# Reshaping a nanobody against a BrnT family toxin

A tryptophan, with its broad double ring, sits on a strand of the bacterial BrnT family toxin that served as the target here.

Target sequence: MDFEWDADKAARNLRKHGVAFEDAARVFLDSGRIESYDGRSDYGEDRWATIGQVYATVLYVVYTVRHEDTTRIISARKALHHEQTQYREANA

Starting nanobody: EVQLVESGGGLVQAGGFLRLSCELRGSTFSTANIAWFRQAPGKEREFVAGMGKQPSYSEFVKGRFTISRDNAKSTVYLQMSSLKPEDTAIYFCARPRPGSPTFGRNTMEYWGRGTQVTVSS

Modelled complex:
């Protein structure tokens, strides 16, 4: 699976949320992750969110799936308390 | 070897109900993620609902459609209620490549042949 992102957005996200997009991409290795529909862009591109564990941290990662099976990461942050609870309950 | 077999489509009046079924054959079902997409004439396939660890729904169907899983029958169901003419489409079930985003149209490794749903006004 290939990943891409806007470099400026990745730098902003790291500064703002402390999450590097390279690490956020690892969320897809978590077989216990939960995914949801996040909305549709002005160009009709579906956005998805996933709650999953990377190392010891549960993350909330927003992404799109591009043509040719490339996943574009839009934003990533540590999961909020209720999102962490949702993750744990889905994996209990 | 892996097959997805849809059933349950048909003609129904607006406000009506249908239940679609998607049976997974030739693979381990209990860990499989399954999604429903639909395609109206002249449009791209769009996400409807998906079943991974938890259900997820597009905004177009939230509150009207319910997705569920029966591991004993290796089947995912899409219960459709309060149907509208805008729901008219061919409905496909699909399974993503392992480790891929669960519900992305372009991450699907296997597609069913589709089942027609027609909602008359």
């Amino acid at each position: 699976m290939d990943f891409e992102w806007d470099a400026d957005k990745a730098a902003r996200n790291l500064r703002k949320h402390g999450v590097a997009f390279e690490d956020a991409a690892r969320v897809f290795l978590d077989s216990g992750r939960i995914e949801s529909y996040d909305g549709r862009s002005d160009y009709g591109e579906d956005r998805w969110a996933t709650i999953g564990q990377v190392y010891a941290t549960v993350l909330y990662v927003v992404y799109t799936v591009r043509h040719e099976d490339t996943t574009r990461i839009i934003s990533a942050r540590k999961a909020l308390h209720h999102e962490q609870t949702q993750y744990r309950e889905a994996n209990a | 070897e892996v097959q997805l077999v849809e059933s349950g489509g048909g003609l129904v009046q607006a406000g009506g109900f249908l239940r679609l079924s998607c049976e997974l054959r030739g693979s381990t079902f209990s860990t499989a993620n399954i999604a429903w997409f639909r395609q109206a004439p002249g449009k791209e396939r769009e996400f409807v609902a998906g079943m991974g660890k938890q259900p997820s729904y597009s905004e177009f169907v939230k509150g009207r459609f319910t997705i569920s899983r029966d591991n004993a029958k290796s089947t995912v169901y899409l219960q459709m209620s309060s149907l509208k003419p805008e729901d008219t489409a061919i409905y496909f079930c699909a399974r993503p490549r392992p480790g891929s985003p669960t519900f992305g149209r372009n991450t699907m490794e296997y597609w069913g042949r589709g089942t027609q749903v027609t909602v008359s006004s």

All structures and effects on binding were computed, and none was tested experimentally. Numbering runs sequentially along each chain, without an antibody scheme. Replacements are located by their CDR, one of the nanobody's antigen-binding loops.

## Trial 1: Gly99→Pro

Gly99 lay in CDR3 and had no assignable contacts, because the starting design could not be placed reliably on the target. Against that design, the proline variant lost on predicted affinity. It could not be placed either, so contacts offered no explanation.

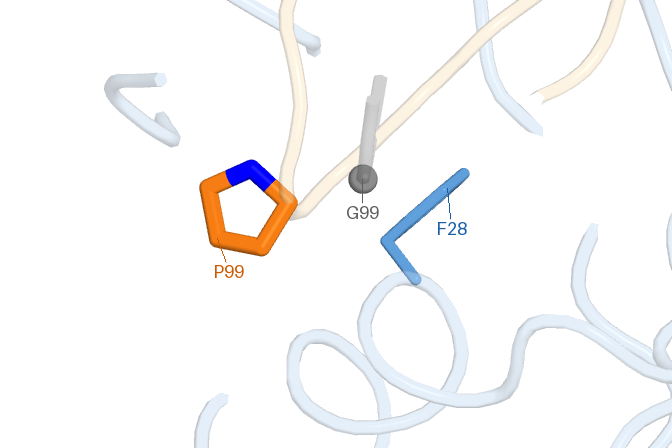
Gly99→Pro is shown with target Phe28, with the old side chain gray, the new one orange and target residues blue. Here and below, any dashes link polar atoms that lie close in one sampled model; a bond that most other predictions lack is treated as absent in the text.

## Trial 2: Gly99→Glu/Pro101→Phe/Gly104→Glu

Two acids and an aromatic ring entered CDR3, at positions with no known partners. The computed verdict was detrimental. The binding arrangement stayed uncertain, and no replacement could be blamed individually.

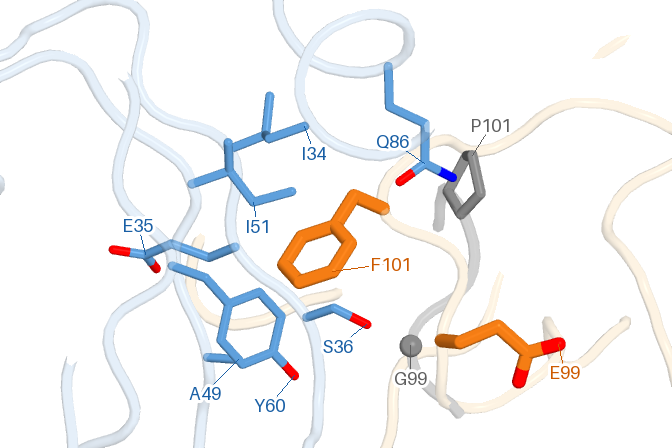
Pro101→Phe and Gly99→Glu appear with target Ile34, Glu35, Ser36, Ala49, Ile51, Tyr60 and Gln86, with the old binder laid onto the new pose.

## Trial 3: Ser56→Asp

In CDR2, Ser56 likewise had no established contact. Aspartate rendered the binder less potent in the prediction, so the starting design remained the best design so far. No dependable structure emerged to show why.

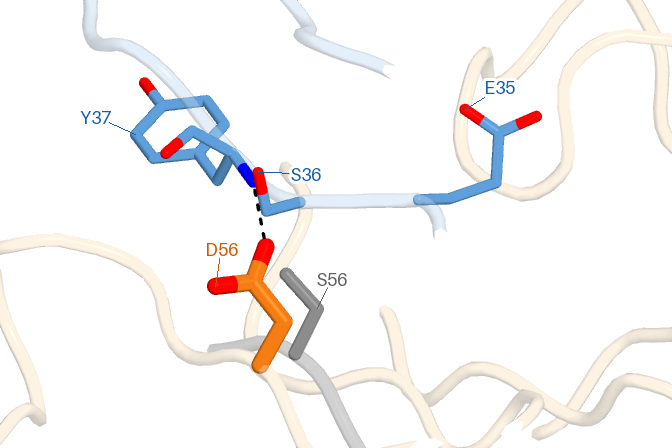
Ser56→Asp is shown with target Glu35, Ser36 and Tyr37.

## Trial 4: Gln54→Met/Ser58→Ile/Asn106→Leu

Three polar residues without defined partners became hydrophobic, two in CDR2 and the last in CDR3. When it came to this combination, predicted binding got far better, and all three replacements were carried forward.

The nanobody now had a definite placement. Its Met54 lay against target Ile34 and Ala90, its Ile58 against target Tyr37, and its Leu106 against target His67. Burying nonpolar side chains at separate points probably anchored it, though their individual contributions were not isolated.

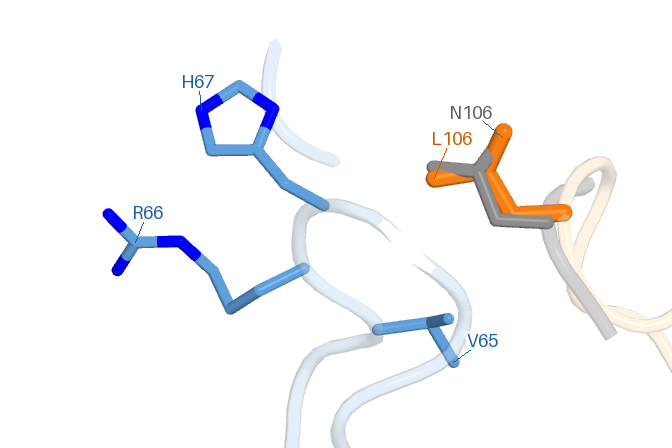
Asn106→Leu is shown with target Val65, Arg66 and His67.

## Trial 5: Phe103→Leu

Phe103 in CDR3 rested against target Glu35 and Trp48. Against the best design so far, the leucine variant lost heavily on predicted affinity.

Leucine still reached target Trp48 but no longer met Glu35. Binder Ser56 lost its hydrogen bond to the backbone of target Tyr37, and binder Pro101 traded packing against target Tyr63 and Val65 for a backbone hydrogen bond to that tyrosine. Binder Thr102 settled against target Trp48 and Tyr63. The flat phenyl ring may therefore have positioned its neighbours as well as filling space.

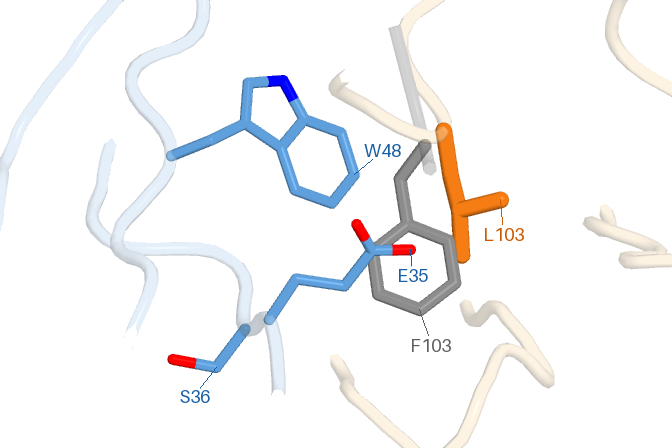
Phe103→Leu is shown with target Glu35, Ser36 and Trp48.

## Trial 6: Leu106→Ile

Leu106 in CDR3, which leaned on target His67, became its isomer. The modelled verdict was detrimental, and leucine stayed.

Isoleucine touched target Val65 as well as His67, while binder Thr102 lost its hydrogen bonds to target Glu35. Branching closer to the backbone may have nudged the loop, although the contacts alone did not settle the cause.

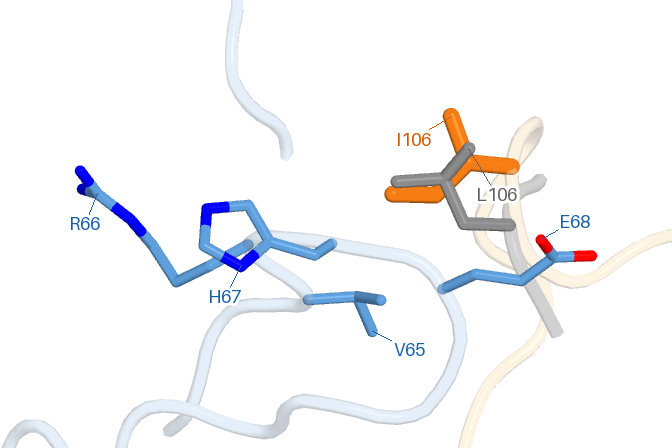
Leu106→Ile is shown with target Val65, Arg66, His67 and Glu68.

## Trial 7: Pro101→Arg

Pro101 in CDR3 nestled among target Met1, Phe28, Tyr63 and Val65. Arginine rendered the binder far less potent in the prediction, and the complex no longer had a reliable arrangement. A long, charged side chain was probably a poor substitute for a compact ring in this largely nonpolar patch.

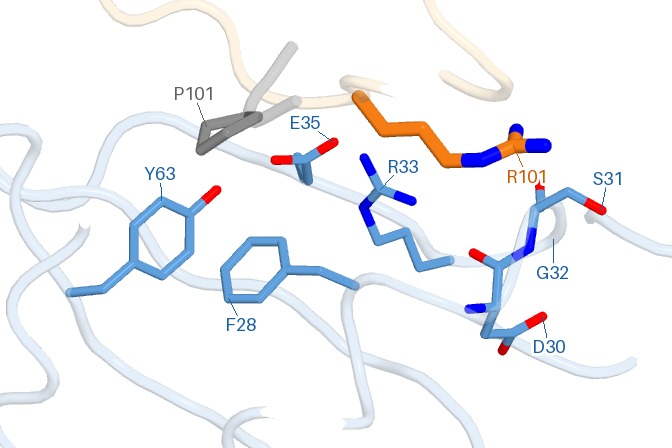
Pro101→Arg, laid onto the earlier design's pose, appears with target residues including Phe28, Arg33, Glu35 and Tyr63.

## Trial 8: Tyr57→Val

Tyr57 in CDR2 only grazed target Tyr37. With valine there, predicted binding got far worse. Valine grazed the same residue, so the contacts did not explain the loss. The binder's tyrosine may have supported the shape of its own loop.

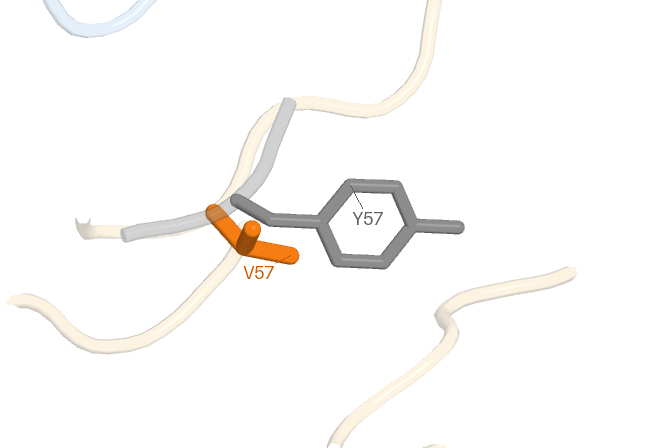
Tyr57→Val is shown with no target residue close enough to draw.

## Trial 9: Ser56→Thr

Binder Ser56 sat against target Ser36 and hydrogen-bonded to the backbone of target Tyr37. Against the best design so far, the threonine variant won on predicted affinity and was carried forward.

Threonine preserved those contacts, and its extra methyl group may have steadied the hydroxyl, a group the earlier aspartate lacked. Binder Thr102 lost its hydrogen bonds to target Glu35, as in trial 6, so that loss alone did not decide an outcome.

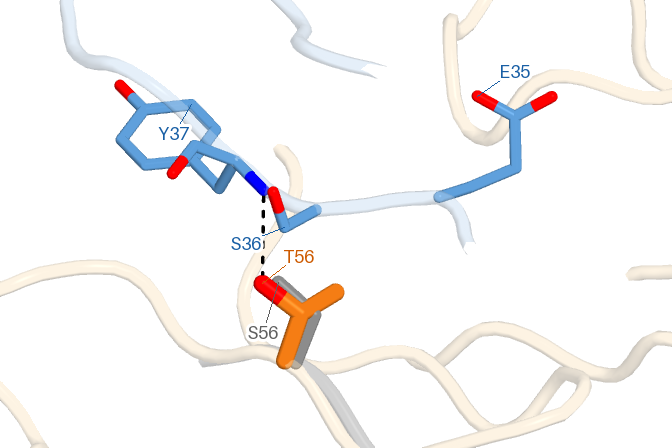
Ser56→Thr is shown with target Glu35, Ser36 and Tyr37.

## Trial 10: Tyr57→Asp/Arg97→Tyr/Leu106→Thr

Binder Tyr57 brushed target Tyr37, and Arg97 in CDR3 formed a salt bridge with target Asp69. Binder Leu106 now only skimmed target Val65, His67 and Glu68. The computed verdict on replacing all three was strongly detrimental.

The variant could not be placed with confidence. Removing a charge pair, changing the sensitive binder position 57 and making position 106 more polar could each have contributed.

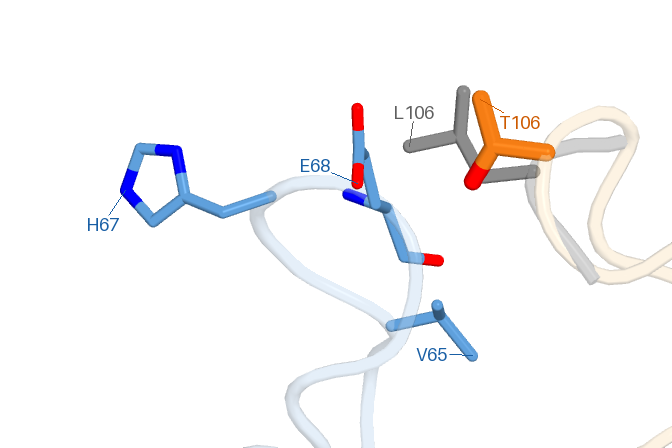
Leu106→Thr, laid onto the earlier design's pose, appears with target Val65, His67 and Glu68.

## Trial 11: Pro101→Val

In the model of the best design so far, binder Pro101 made only glancing contact with target Arg33 and Glu35. Valine rendered the binder far less potent in the prediction.

It actually packed more closely against those residues, so contacts did not account for the result. Proline restricts backbone rotation, and CDR3 may have depended on that restraint.

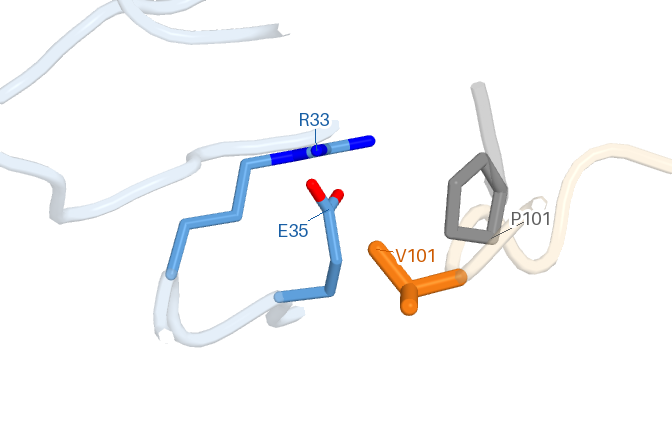
Pro101→Val is shown with target Arg33 and Glu35.

## Trial 12: Tyr57→Phe/Ile58→Lys/Phe103→Arg

Binder Tyr57 brushed target Tyr37, binder Ile58 pressed against it, and binder Phe103 lay on target Glu35 and Trp48. When it came to these replacements, modelled binding got far worse.

The new Phe57 grazed target Trp48, and the new Lys58 formed a salt bridge with target Asp46. Binder Arg103 paired with target Glu35, packed against target Trp48 and Val65, and hydrogen-bonded to target Tyr63. Despite further gains around target Glu35, the binder lost the Phe47 packing and Thr56 hydrogen bond that held target Tyr37, along with its Arg97 salt bridge. The new charge pairs apparently did not repay those losses, perhaps because taking charges out of water is costly.

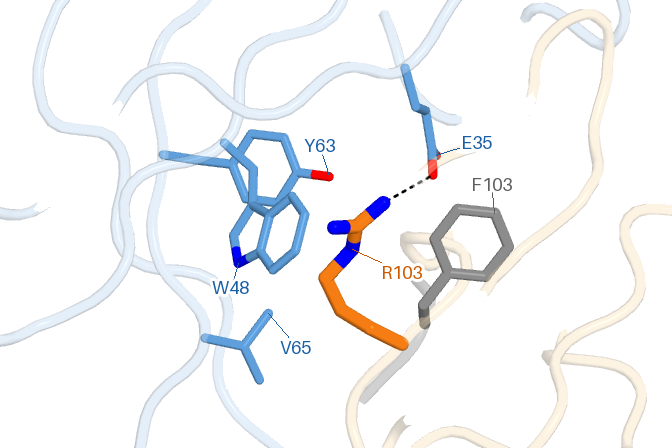
Phe103→Arg appears with target Glu35, Trp48, Tyr63 and Val65, with the old binder laid onto the new pose.

## Trial 13: Arg97→Asn/Ser100→Val/Phe103→Trp

Within CDR3, Arg97 paired with target Asp69, Ser100 lightly touched target Met1 and Arg33, and Phe103 met target Glu35 and Trp48. The predicted verdict was strongly detrimental.

No trustworthy placement remained. The missing positive charge or the bulkier ring might have been responsible, but neither was tested apart from the other or from the valine.

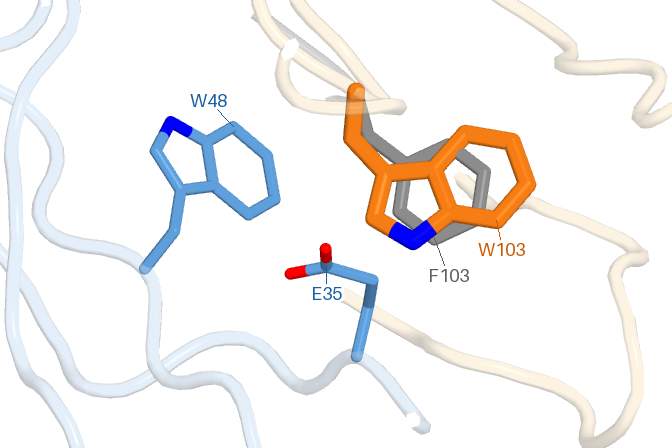
Phe103→Trp is shown with target Glu35 and Trp48.

## Trial 14: Thr102→Ala

Thr102 in CDR3 now rested against target Tyr63 and Val65. Alanine rendered the binder more potent in the prediction and was carried forward.

It packed against target Glu35 and made a backbone hydrogen bond to it. In this design, binder Pro101 again sat among target Met1, Phe28, Tyr63 and Val65. The smaller side chain plausibly gave the loop room to settle.

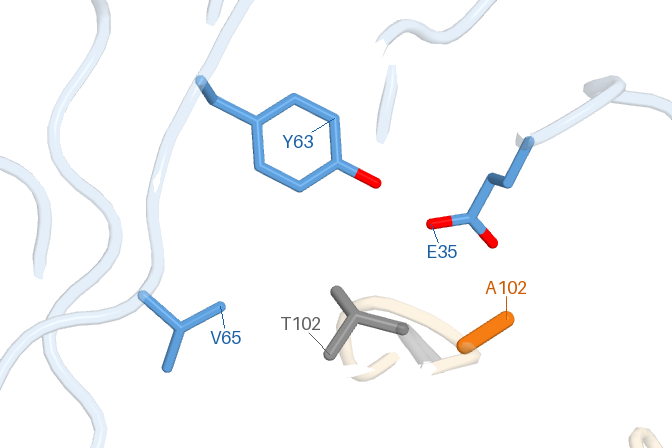
Thr102→Ala is shown with target Glu35, Tyr63 and Val65.

## Trial 15: Pro101→Leu

Leucine replaced binder Pro101, which touched target Met1, Phe28, Tyr63 and Val65. Against the best design so far, this variant lost heavily on predicted affinity.

Leucine occupied much the same patch, exchanging target Val65 for Thr71. However, binder Ser100 lost its backbone hydrogen bond to target Arg33, and binder Ala102 lost its hold on target Glu35. As with valine, nonpolar character seemed insufficient without proline's geometry.

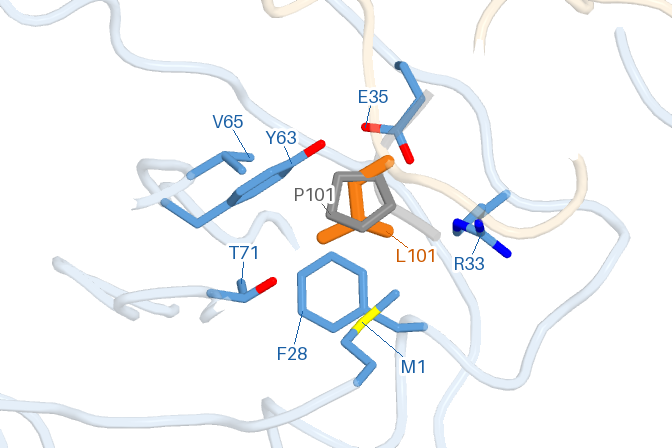
Pro101→Leu is shown with target Met1, Phe28, Arg33, Glu35, Tyr63, Val65 and Thr71.

## Trial 16: Lys53→Ile/Gly99→Met/Pro101→Arg

Lys53 in CDR2 lay along target Gly32 and Ile34. Binder Gly99 skimmed target Met1, Phe28 and Arg33, while binder Pro101 occupied its nonpolar patch. With all three replaced, predicted binding got far worse.

Binder Ile53 met target Gly32 and Ala90, binder Met99 found no consistent partner, and binder Arg101 lay against target Arg33. Binder Met54 gained target Gln86, but binder Ala102 lost target Glu35. Removing the proline was a likely contributor, given trial 7, though the other replacements may also have mattered.

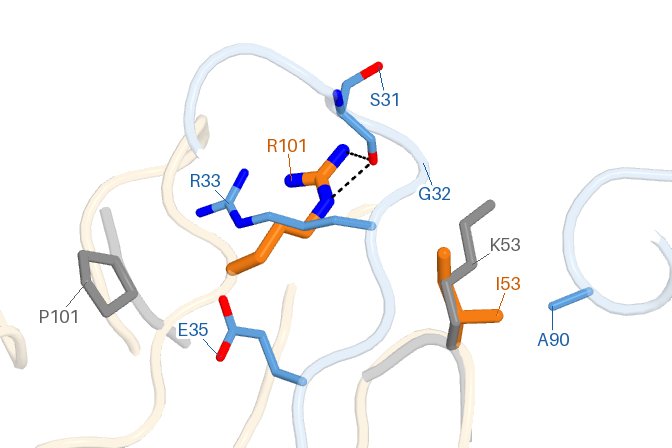
Pro101→Arg and Lys53→Ile appear with target Ser31, Gly32, Arg33, Glu35 and Ala90, with the old binder laid onto the new pose.

## The resulting design and what the target favored

The overall best design came from trial 14 and carried Gln54→Met/Ser56→Thr/Ser58→Ile/Thr102→Ala/Asn106→Leu. It was predicted to bind far better than the start, with a confidently modelled interface.

Final sequence: EVQLVESGGGLVQAGGFLRLSCELRGSTFSTANIAWFRQAPGKEREFVAGMGKMPTYIEFVKGRFTISRDNAKSTVYLQMSSLKPEDTAIYFCARPRPGSPAFGRLTMEYWGRGTQVTVSS

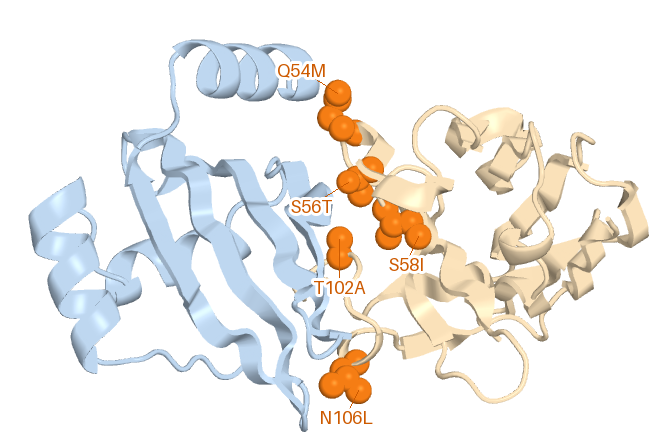
The whole final complex shows the target in pale blue and the binder in pale orange, with side chains that differ from the start as orange spheres.

In CDR2, the predictions favored threonine at position 56, hydrogen-bonded to the backbone of target Tyr37, and tyrosine at 57 despite its sparse contact. They also favored, as a group, the nonpolar binder residues Met54, Ile58 and Leu106, against target Ile34 and Ala90, Tyr37, and His67 respectively. The framework took part too, though it was never varied: binder Phe47 met target Tyr37 and Trp48, and binder Glu46 paired with target Arg40.

In CDR3, they favored proline at 101 against target Met1, Phe28, Tyr63 and Val65, a small alanine at 102 beside target Glu35, and phenylalanine at 103 against target Trp48. Binder Arg97 supplied a positive partner for target Asp69, though its value was never isolated.

The predictions argued against replacing binder Pro101, Phe103 or Tyr57, even with other hydrophobic residues, and against aspartate at 56 or isoleucine at 106. Every variant that introduced a charged side chain fared worse in the models, even when new salt bridges formed.